Engineer: The target is molybdopterin adenylyltransferase from Actinomycetes.

Target sequence: MTGMSEATETGHATESDQASDPLEQDLVGLGRRAVVITSSTRAAAGVYPDRSGPVIVDRVQSWGFSVGAPIVVADGDEFGLALRDVLASEPDLVITTGGTGLTPTDVTPEQTLPLLDRLVPGIAEGMRAAGVAKGVRTAMLSRGLVGISGPSLVVNLPGSRGGVNDGLDVLEPIMGHVLQQLAGGDH

Starting minibinder sequence: MKPFSDLTSEERQERMKELALEFFKENGLPGGTAEAMDAFFDEIDADPDYDDFFYDDFPFEDLV

Modelled complex:
């Protein structure tokens, strides 16, 4: 059971010792907010439920971030509008999945680029390199960007499960340093 | 049998269609509903051979 301000919460009813785990208190995302956007016309139309967004949400939650359910939108202008609205709320981290390939409707990078102040190309290249190192040479075809928009790190991930996990595996060990720099760390 | 990662796009679509139809038949599911597709993709996600599959590439129009 939670304290006075959390009397309606039921998540910690009998296991208070687990809530003070020192590792949990050291999570890089604690006190930080993330938003996940899935760009998929078929998922937005209900042809199948979004499967990529929840994977990202679970992983980012494990880093300590506060993150809601994925925002699922169609590829193209709907994605661009959703990303602009999300960035206006100034989250610490935005992760998108989908729309990074070579087809005409894969325009996530083109919708993202105008909203970025600066690119962080080494992260994006690292994500592609991780896929190639595992034998997925077509990882080089992903056109995803990583960049900064105001206080936010913005990350485009591909739509495959392997690509999502590769990207998250690259981000995880560097996320603390990124957040420190964005919070006003200079040099 | 070739690994999924070595298949062409057309071969991947045919492989996925075959797997989905067999899965629907074995589980008594009506193919083409979001619920049936979700259940099938649970099976695909459990198999690392399909890690580079893109859900939007599934040939939904070929289900009968």
């Amino acid at each position: 059971m939670t304290g006075m301000s959390e009397a309606t919460e039921t998540g910690h009813a009998t296991e208070s010792d687990q809530a003070s785990d020192p590792l949990e208190q050291d999570l890089v995302g604690l006190g930080r907010r993330a938003v996940v956007i899935t760009s998929s016309t078929r998922a937005a139309a209900g042809v199948y439920p979004d499967r990529s967004g929840p994977v990202i949400v679970d992983r980012v939650q494990s880093w300590g971030f506060s993150v809601g359910a994925p925002i699922v939108v169609a590829d193209g202008d709907e994605f661009g509008l959703a990303l602009r609205d999300v960035l206006a709320s100034e989250p610490d981290l935005v992760i998108t999945t989908g729309g990074t390939g070579l087809t005409p409707t894969d325009v996530t990078p083109e919708q993202t680029l105008p909203l970025l102040d600066r690119l962080v190309p080494g992260i994006a290249e690292g994500m592609r390199a991780a896929g190639v190192a595992k034998g997925v040479r077509t990882a080089m075809l992903s056109r995803g960007l990583v960049g900064i928009s105001g206080p936010s790190l913005v990350v485009n991930l591909p739509g495959s499960r392997g690509g999502v996990n590769d990207g998250l595996d690259v981000l995880e060990p560097i996320m603390g340093h990124v957040l420190q720099q964005l919070a006003g760390g200079d040099h | 049998m070739k690994p999924f990662s070595d298949l062409t796009s057309e071969e991947r679509q045919e492989r996925m269609k075959e797997l989905a139809l067999e899965f629907f038949k074995e589980n008594g599911l009506p193919g083409g509903t979001a619920e049936a597709m979700d259940a099938f993709f649970d099976e695909i996600d459990a198999d690392p051979d399909y890690d580079d599959f893109f859900y939007d590439d599934f040939p939904f129009e070929d289900l009968v």

Analyst: All structures and mutation effects here are computed predictions, not measurements.

Engineer: What do the binder mutations D38S and D51Y do together?

Analyst: Asp38 rests on the target's Pro49 and holds its Arg51 through a salt bridge and a backbone hydrogen bond. Asp51 pairs with target Arg161 and bonds backbone to backbone with Gly162. Predicted binding is reduced, so the start remains the current lead. Ser38 hardly reaches Arg51. Tyr51 keeps the Gly162 link and adds contacts with target Lys134, Val136 and Asp166, which apparently cannot make up for the lost arginine pairings.

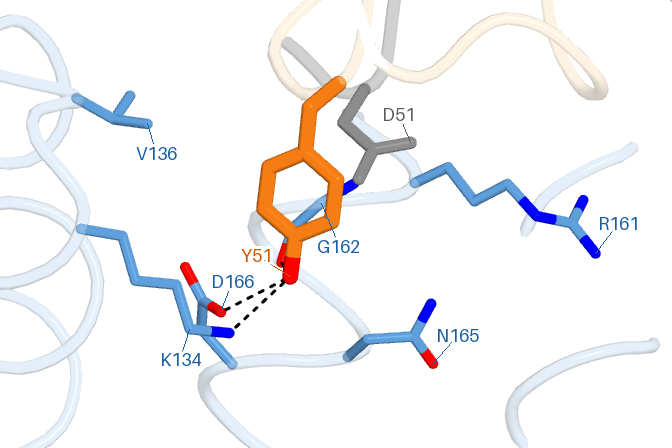
D51Y near target Lys134, Arg161, Gly162 and Asp166, with the old side chain gray, the new one orange and target residues blue. The close-ups each come from a single predicted structure, whose polar contacts are dashed; only those that persist from model to model count as bonds in the text.

Engineer: How about P48D, in a binder loop?

Analyst: Pro48 only grazes target Arg161. Predicted binding is essentially unchanged, and the mutation is not kept. Asp48 forms a salt bridge with Arg161, while the binder's Asp47 and Asp51 gain hydrogen bonds to target Arg161 and Gly162, respectively. Another acid may add little because that arginine already has acidic partners.

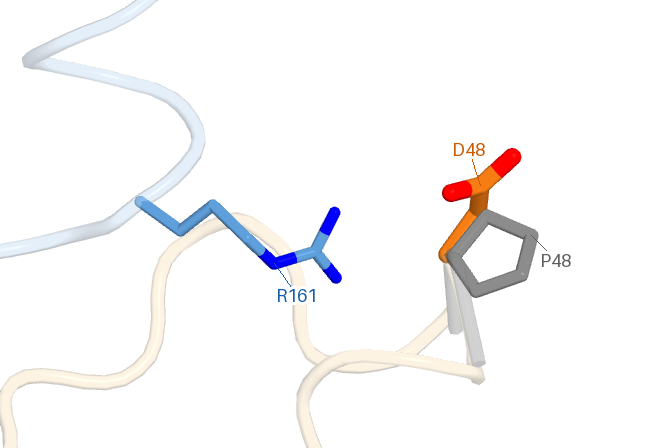
P48D beside target Arg161.

Engineer: What happens with I44R and D51N?

Analyst: Ile44, on the binder's second helix, lightly contacts target Arg161, and Asp51 engages both Arg161 and Gly162. The pair comes out behind in the prediction and is dropped. The variant has no reliable placement. Removing an acid and adding a positive charge beside an arginine could both hurt, but their effects are not separated.

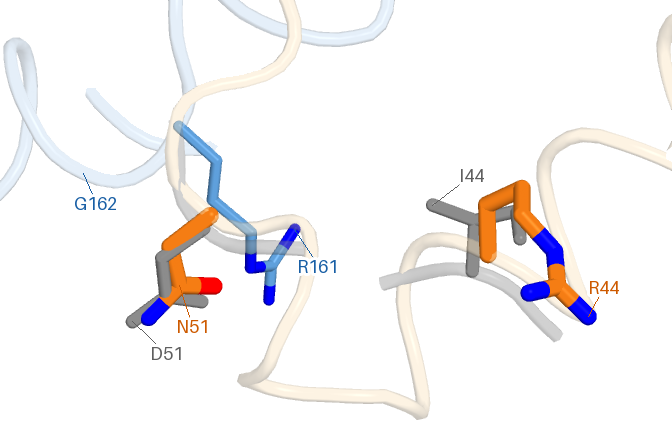
I44R and D51N with target Arg161 and Gly162.

Engineer: And F60Y, near the binder's C-terminus?

Analyst: Phe60 lies against target Arg42, Val47 and Tyr48. Predicted affinity rises, making this the current lead. Tyr60 retains only the Val47 contact, but the binder's Met37 now nestles against target Tyr48, and the backbone of binder Tyr55 hydrogen bonds to that same residue. The benefit may come from a small resettling around Tyr48, since the added hydroxyl has no evident target partner.

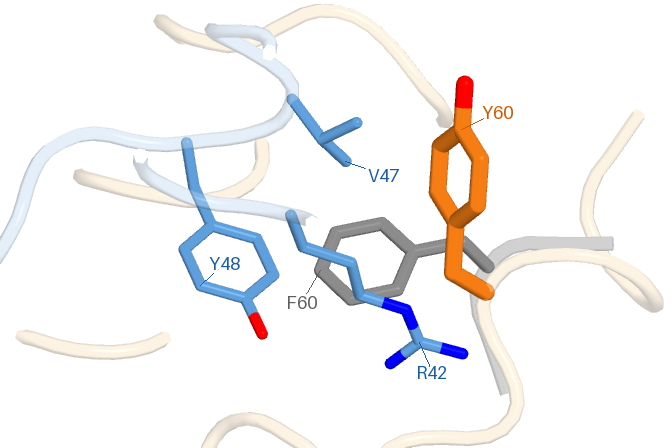
F60Y with target Arg42, Val47 and Tyr48.

Engineer: On that background, what do D45E and P48Y do?

Analyst: Asp45, on the second helix, forms salt bridges with target Arg51 and Arg161, and also meets Arg161 through packing and a backbone hydrogen bond. Pro48 has no consistent contact here. The combination is predicted to be severely damaging and is discarded. No dependable binding arrangement emerges. Glutamate keeps the charge but may be too long to fit between the arginines, and replacing proline could also alter the loop.

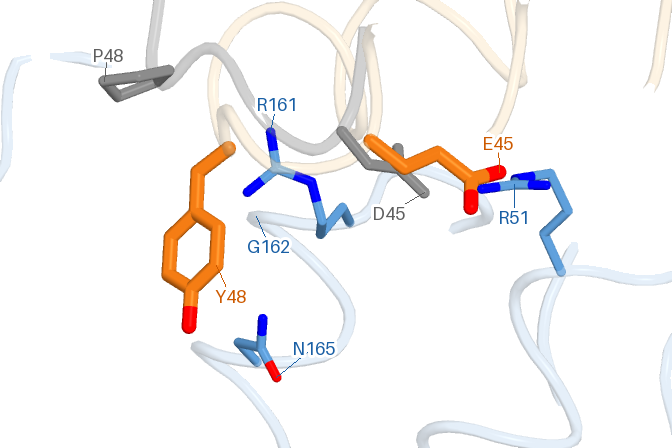
D45E and P48Y laid onto the earlier design's pose, near target Arg51, Arg161, Gly162 and Asn165.

Engineer: What about D45N alone?

Analyst: This replaces the same aspartate between target Arg51 and Arg161. Predicted affinity falls sharply, and the current lead stands. The binder's position becomes uncertain. Asparagine is about the size of aspartate but neutral, which suggests that the negative charge is central to holding those arginines.

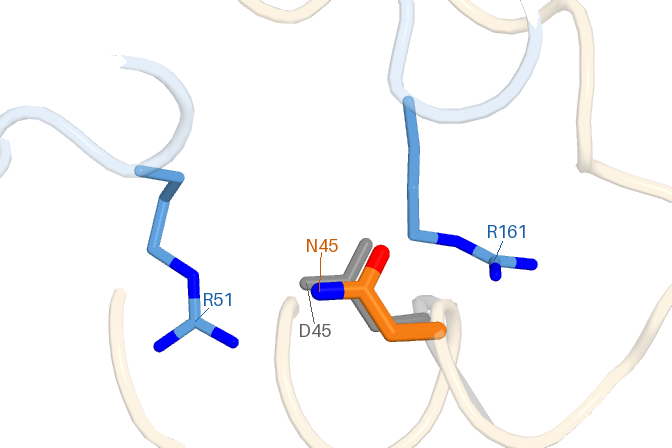
D45N with target Arg51 and Arg161.

Engineer: How does Y55I fare?

Analyst: Tyr55, in the binder's long terminal loop, leans on target Tyr48 and Arg51, and its backbone bonds to Tyr48. The mutation is computed to be strongly unfavorable, so tyrosine stays. Ile55 has the same partners, so the contacts do not explain the loss. Possibly a flat ring covers the target's tyrosine and arginine better than a short, branched side chain can.

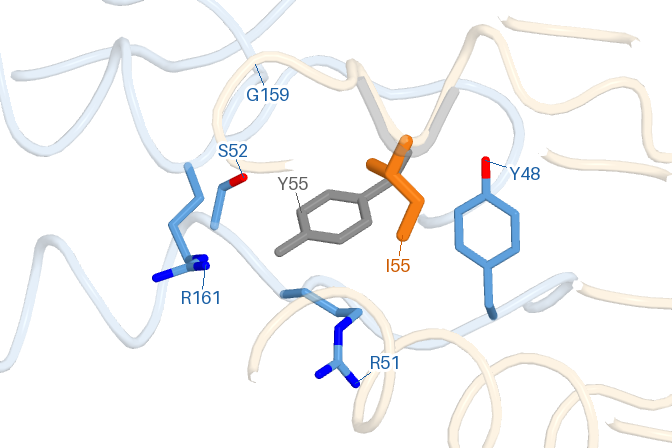
Y55I among target Tyr48, Arg51, Ser52, Gly159 and Arg161.

Engineer: This round combines D42E and E61H. What is the result?

Analyst: Asp42, on the second helix, makes a salt bridge with target Arg51, and Glu61, in the terminal loop, makes one with target Arg42. Predicted binding is reduced, and the current lead is retained. Glu42 only brushes Arg51, while His61 finds no lasting partner. Losing either charge pair could be responsible.

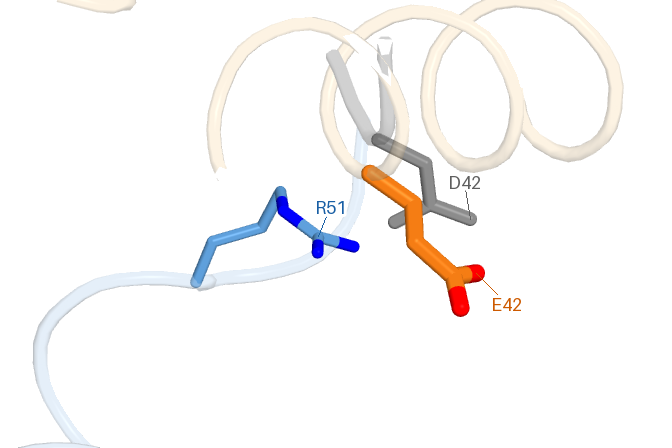
D42E beside target Arg51.

Engineer: What does D56Y do?

Analyst: Asp56, in the same loop, hydrogen bonds to target Ser40 and Tyr48, and its backbone bonds to Arg42 and Tyr48. It also sits near the like charge of target Asp75. The variant comes out far behind in the prediction and is set aside. It cannot be placed with confidence. A bulky ring probably disrupts a compact polar network, outweighing any relief from charge repulsion.

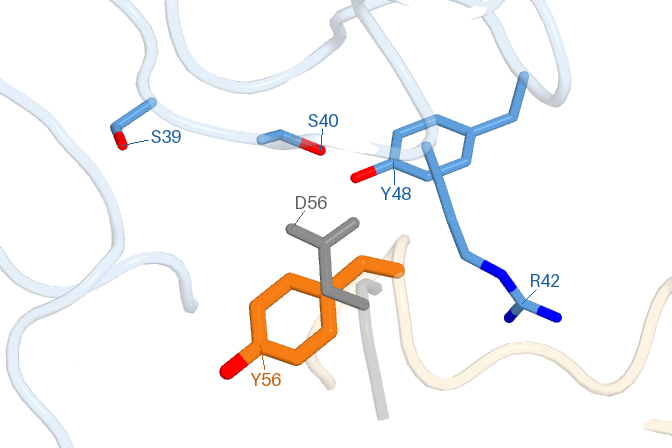
D56Y with target Ser39, Ser40, Arg42 and Tyr48.

Engineer: And S5K with E22R?

Analyst: Neither Ser5, in the binder's opening loop, nor Glu22, on its first helix, has a steady target contact. The pair is predicted to be advantageous and joins F60Y in the current lead. Lys5 just reaches target Gly135, Arg22 stays out of contact, and binder Phe54 gains packing against target Pro158. These modest changes do not clearly explain the gain, which may be indirect and cannot be assigned to either mutation.

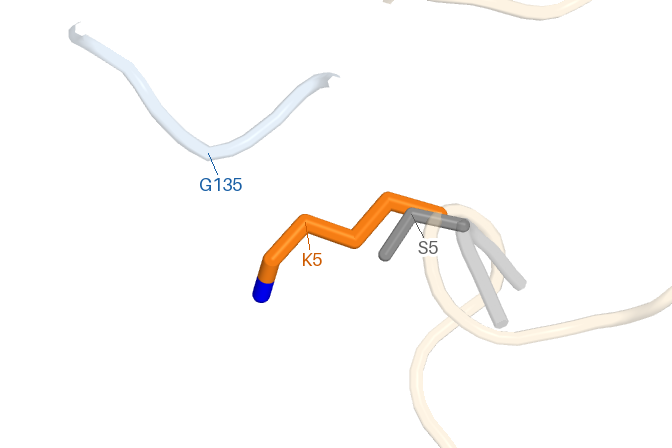
S5K near target Gly135.

Engineer: What follows from F58Y?

Analyst: Phe58, in the terminal loop, hydrogen bonds to target Arg42 through its backbone. The mutation is computed to be unfavorable, so phenylalanine remains. Tyr58 preserves that bond, but binder Phe54 loses its contact with target Pro158. The extra hydroxyl may shift the loop, so a side chain could matter even where only the backbone meets the target.

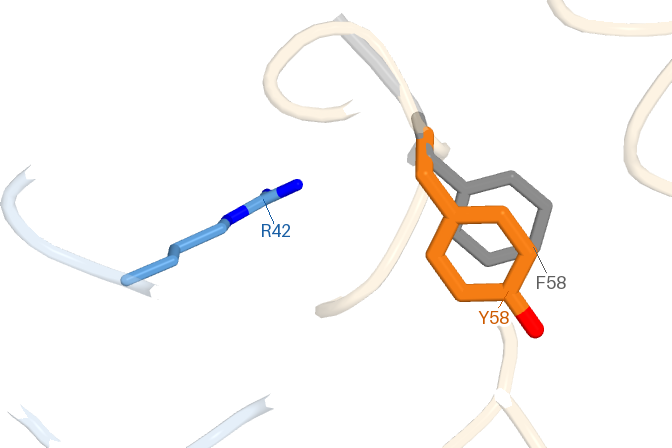
F58Y beside target Arg42.

Engineer: How do D45N and D51E behave together?

Analyst: Asp45 bridges target Arg51 and Arg161, while Asp51, in this lead, shows only its backbone bond to target Gly162. Predicted binding is greatly reduced, and neither mutation is kept. Asn45 still touches Arg161 but loses the salt bridges, and binder Asp38 loses its backbone bond to Arg51. Glu51 holds on to Gly162 and pairs with target Lys134. Given the earlier result for D45N alone, neutralizing Asp45 is the likely main cause, and the new salt bridge does not compensate.

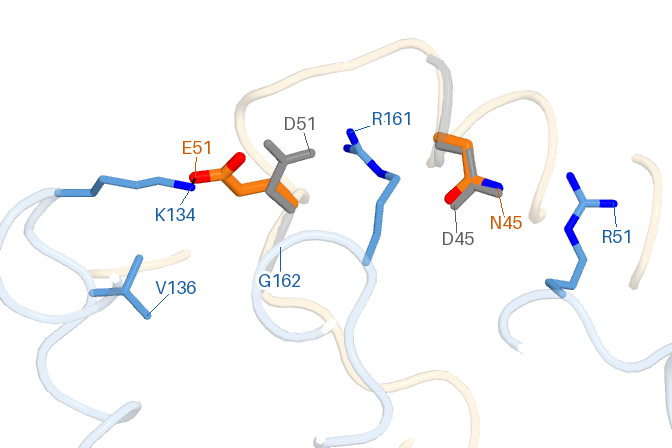
D45N and D51E with target Arg51, Lys134, Val136, Arg161 and Gly162.

Engineer: What about R12E with F58L?

Analyst: Arg12, on the first helix, skims target Thr138, and Phe58 has its backbone bond to target Arg42. Predicted affinity falls, leaving the current lead in place. Glu12 has no stable target contact, while Leu58 keeps the bond. The contacts say little about the cause, though the charge reversal or the missing ring might change how the binder supports its loop.

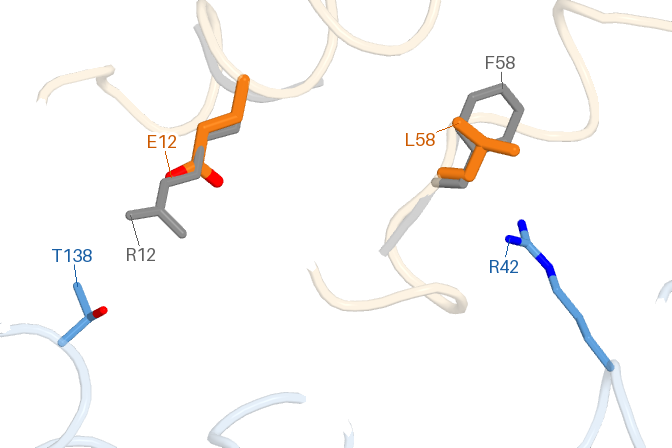
R12E and F58L with target Arg42 and Thr138.

Engineer: This round pairs M16T with D42E. How does it compare?

Analyst: Met16, on the first helix, makes no regular contact with the target, and Asp42 pairs with target Arg51. The variant comes out ahead in the prediction, and both mutations enter the current lead. Thr16 remains off the interface and Glu42 scarcely meets Arg51. Binder Asp52 gains a hydrogen bond to target Thr138, while binder Asp56 loses its backbone bond to target Tyr48. D42E also appears in an earlier losing pair, so its own effect is unresolved, but the Asp42 salt bridge seems dispensable here.

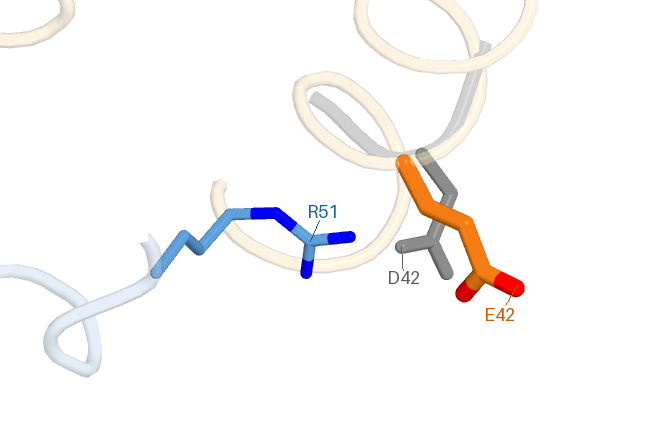
D42E next to target Arg51.

Engineer: What do A34W and Y60E do?

Analyst: Ala34, on the second helix, sits at the edge of the target loop from Gly46 to Pro49, and Tyr60 rests on target Val47. Together the mutations are computed to be highly unfavorable and are not adopted. The modelled complex is too uncertain to assign contacts. Tryptophan may crowd that loop, and glutamate would put a charge against a nonpolar valine. Either could contribute.

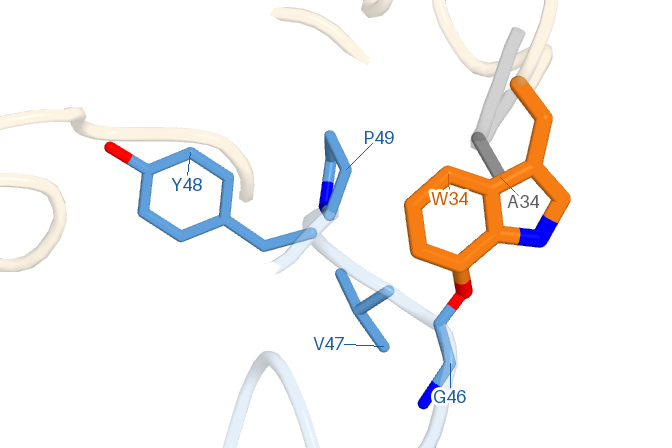
A34W beside target Gly46, Val47, Tyr48 and Pro49.

Engineer: And D56S with E61A?

Analyst: Asp56 hydrogen bonds to target Ser40, Tyr48 and, through its backbone, Arg42. Glu61 forms a salt bridge with that arginine. Predicted affinity falls steeply, so both acids stay. No convincing bound structure results. Serine may be too short to maintain the aspartate's network, and alanine cannot pair with arginine, though their shares of the loss are unknown.

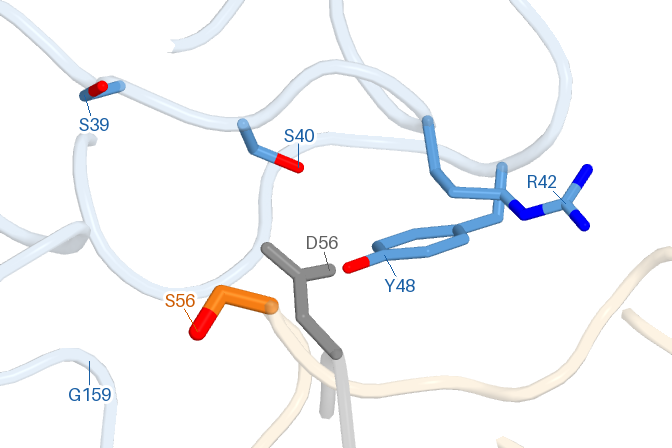
D56S with target Ser39, Ser40, Arg42, Tyr48 and Gly159.

Engineer: What does D51Y do by itself?

Analyst: In the current lead, Asp51 pairs with target Arg161 and sits against Gly162, bonded backbone to backbone. The mutation is predicted to be very damaging and is rejected. Unlike in the first round, the tyrosine variant has no trustworthy placement. Both results are consistent with a small acid suiting this spot beside Arg161 better than a large neutral ring.

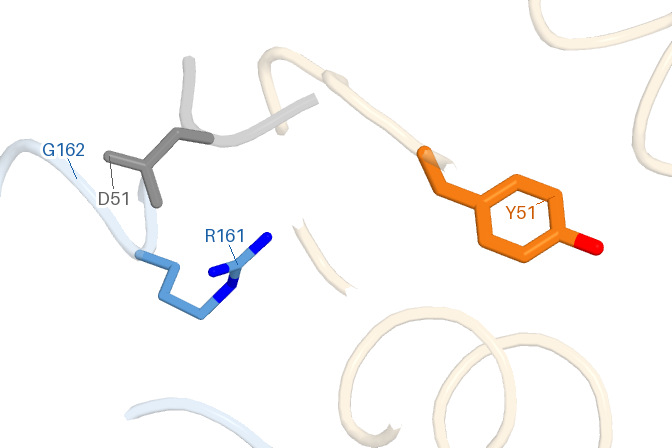
D51Y laid onto the earlier design's pose, with target Arg161 and Gly162.

Engineer: How about R12W with F58I?

Analyst: Arg12 makes glancing contact with target Thr138, and the Phe58 backbone bonds to target Arg42. This pair comes out far behind in the prediction and is not carried forward. Where the binder sits is unclear, so contacts offer no explanation. Every variant replacing Phe58 loses ground, hinting that its ring helps shape the loop, but the bulky Trp12 could also be responsible.

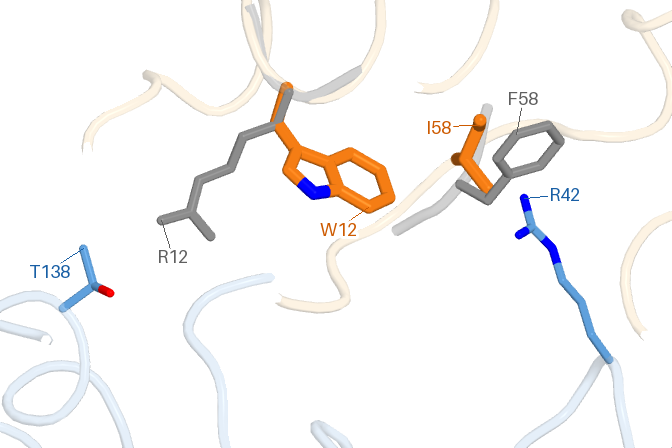
R12W and F58I laid onto the earlier design's pose, with target Arg42 and Thr138.

Engineer: Which design ranks highest overall?

Analyst: The one carrying S5K, M16T, E22R, D42E and F60Y. Its predicted binding is greatly improved over the start, and its interface is modelled with confidence.

Its sequence: MKPFKDLTSEERQERTKELALRFFKENGLPGGTAEAMDAFFEEIDADPDYDDFFYDDFPYEDLV

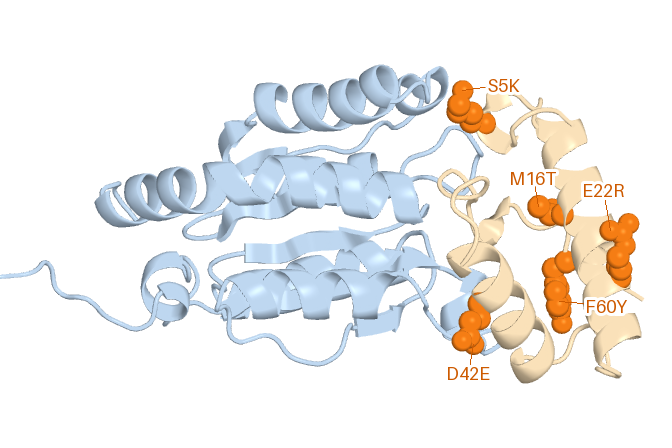
The whole final complex, with the target pale blue, the binder pale orange and side chains that differ from the start as orange spheres.

Engineer: What does this target want from a binder?

Analyst: The predictions favor well-placed acids facing the target's arginines. The clearest case is binder Asp45 between Arg51 and Arg161, along with Asp51 beside Arg161 and Gly162. Binder Asp38 and Glu61 pair with target Arg51 and Arg42, respectively, although their value is inferred only from combined mutations. At binder position 56, aspartate is favored for its hydrogen bonds to target Ser40 and Tyr48.

The predictions also favor aromatic side chains in the binder's terminal loop: Tyr55 against target Tyr48 and Arg51, Tyr60 on target Val47, and phenylalanine at 58. Binder Met37, Phe41 and Phe54 supply further packing, though none is varied. The changes to avoid, according to the predictions, are neutralizing Asp45, putting a large ring at 51 or 56, and trading the ring at 55 for a branched side chain. Extra contacts alone are not enough, and an additional acid beside target Arg161 brings no computed gain.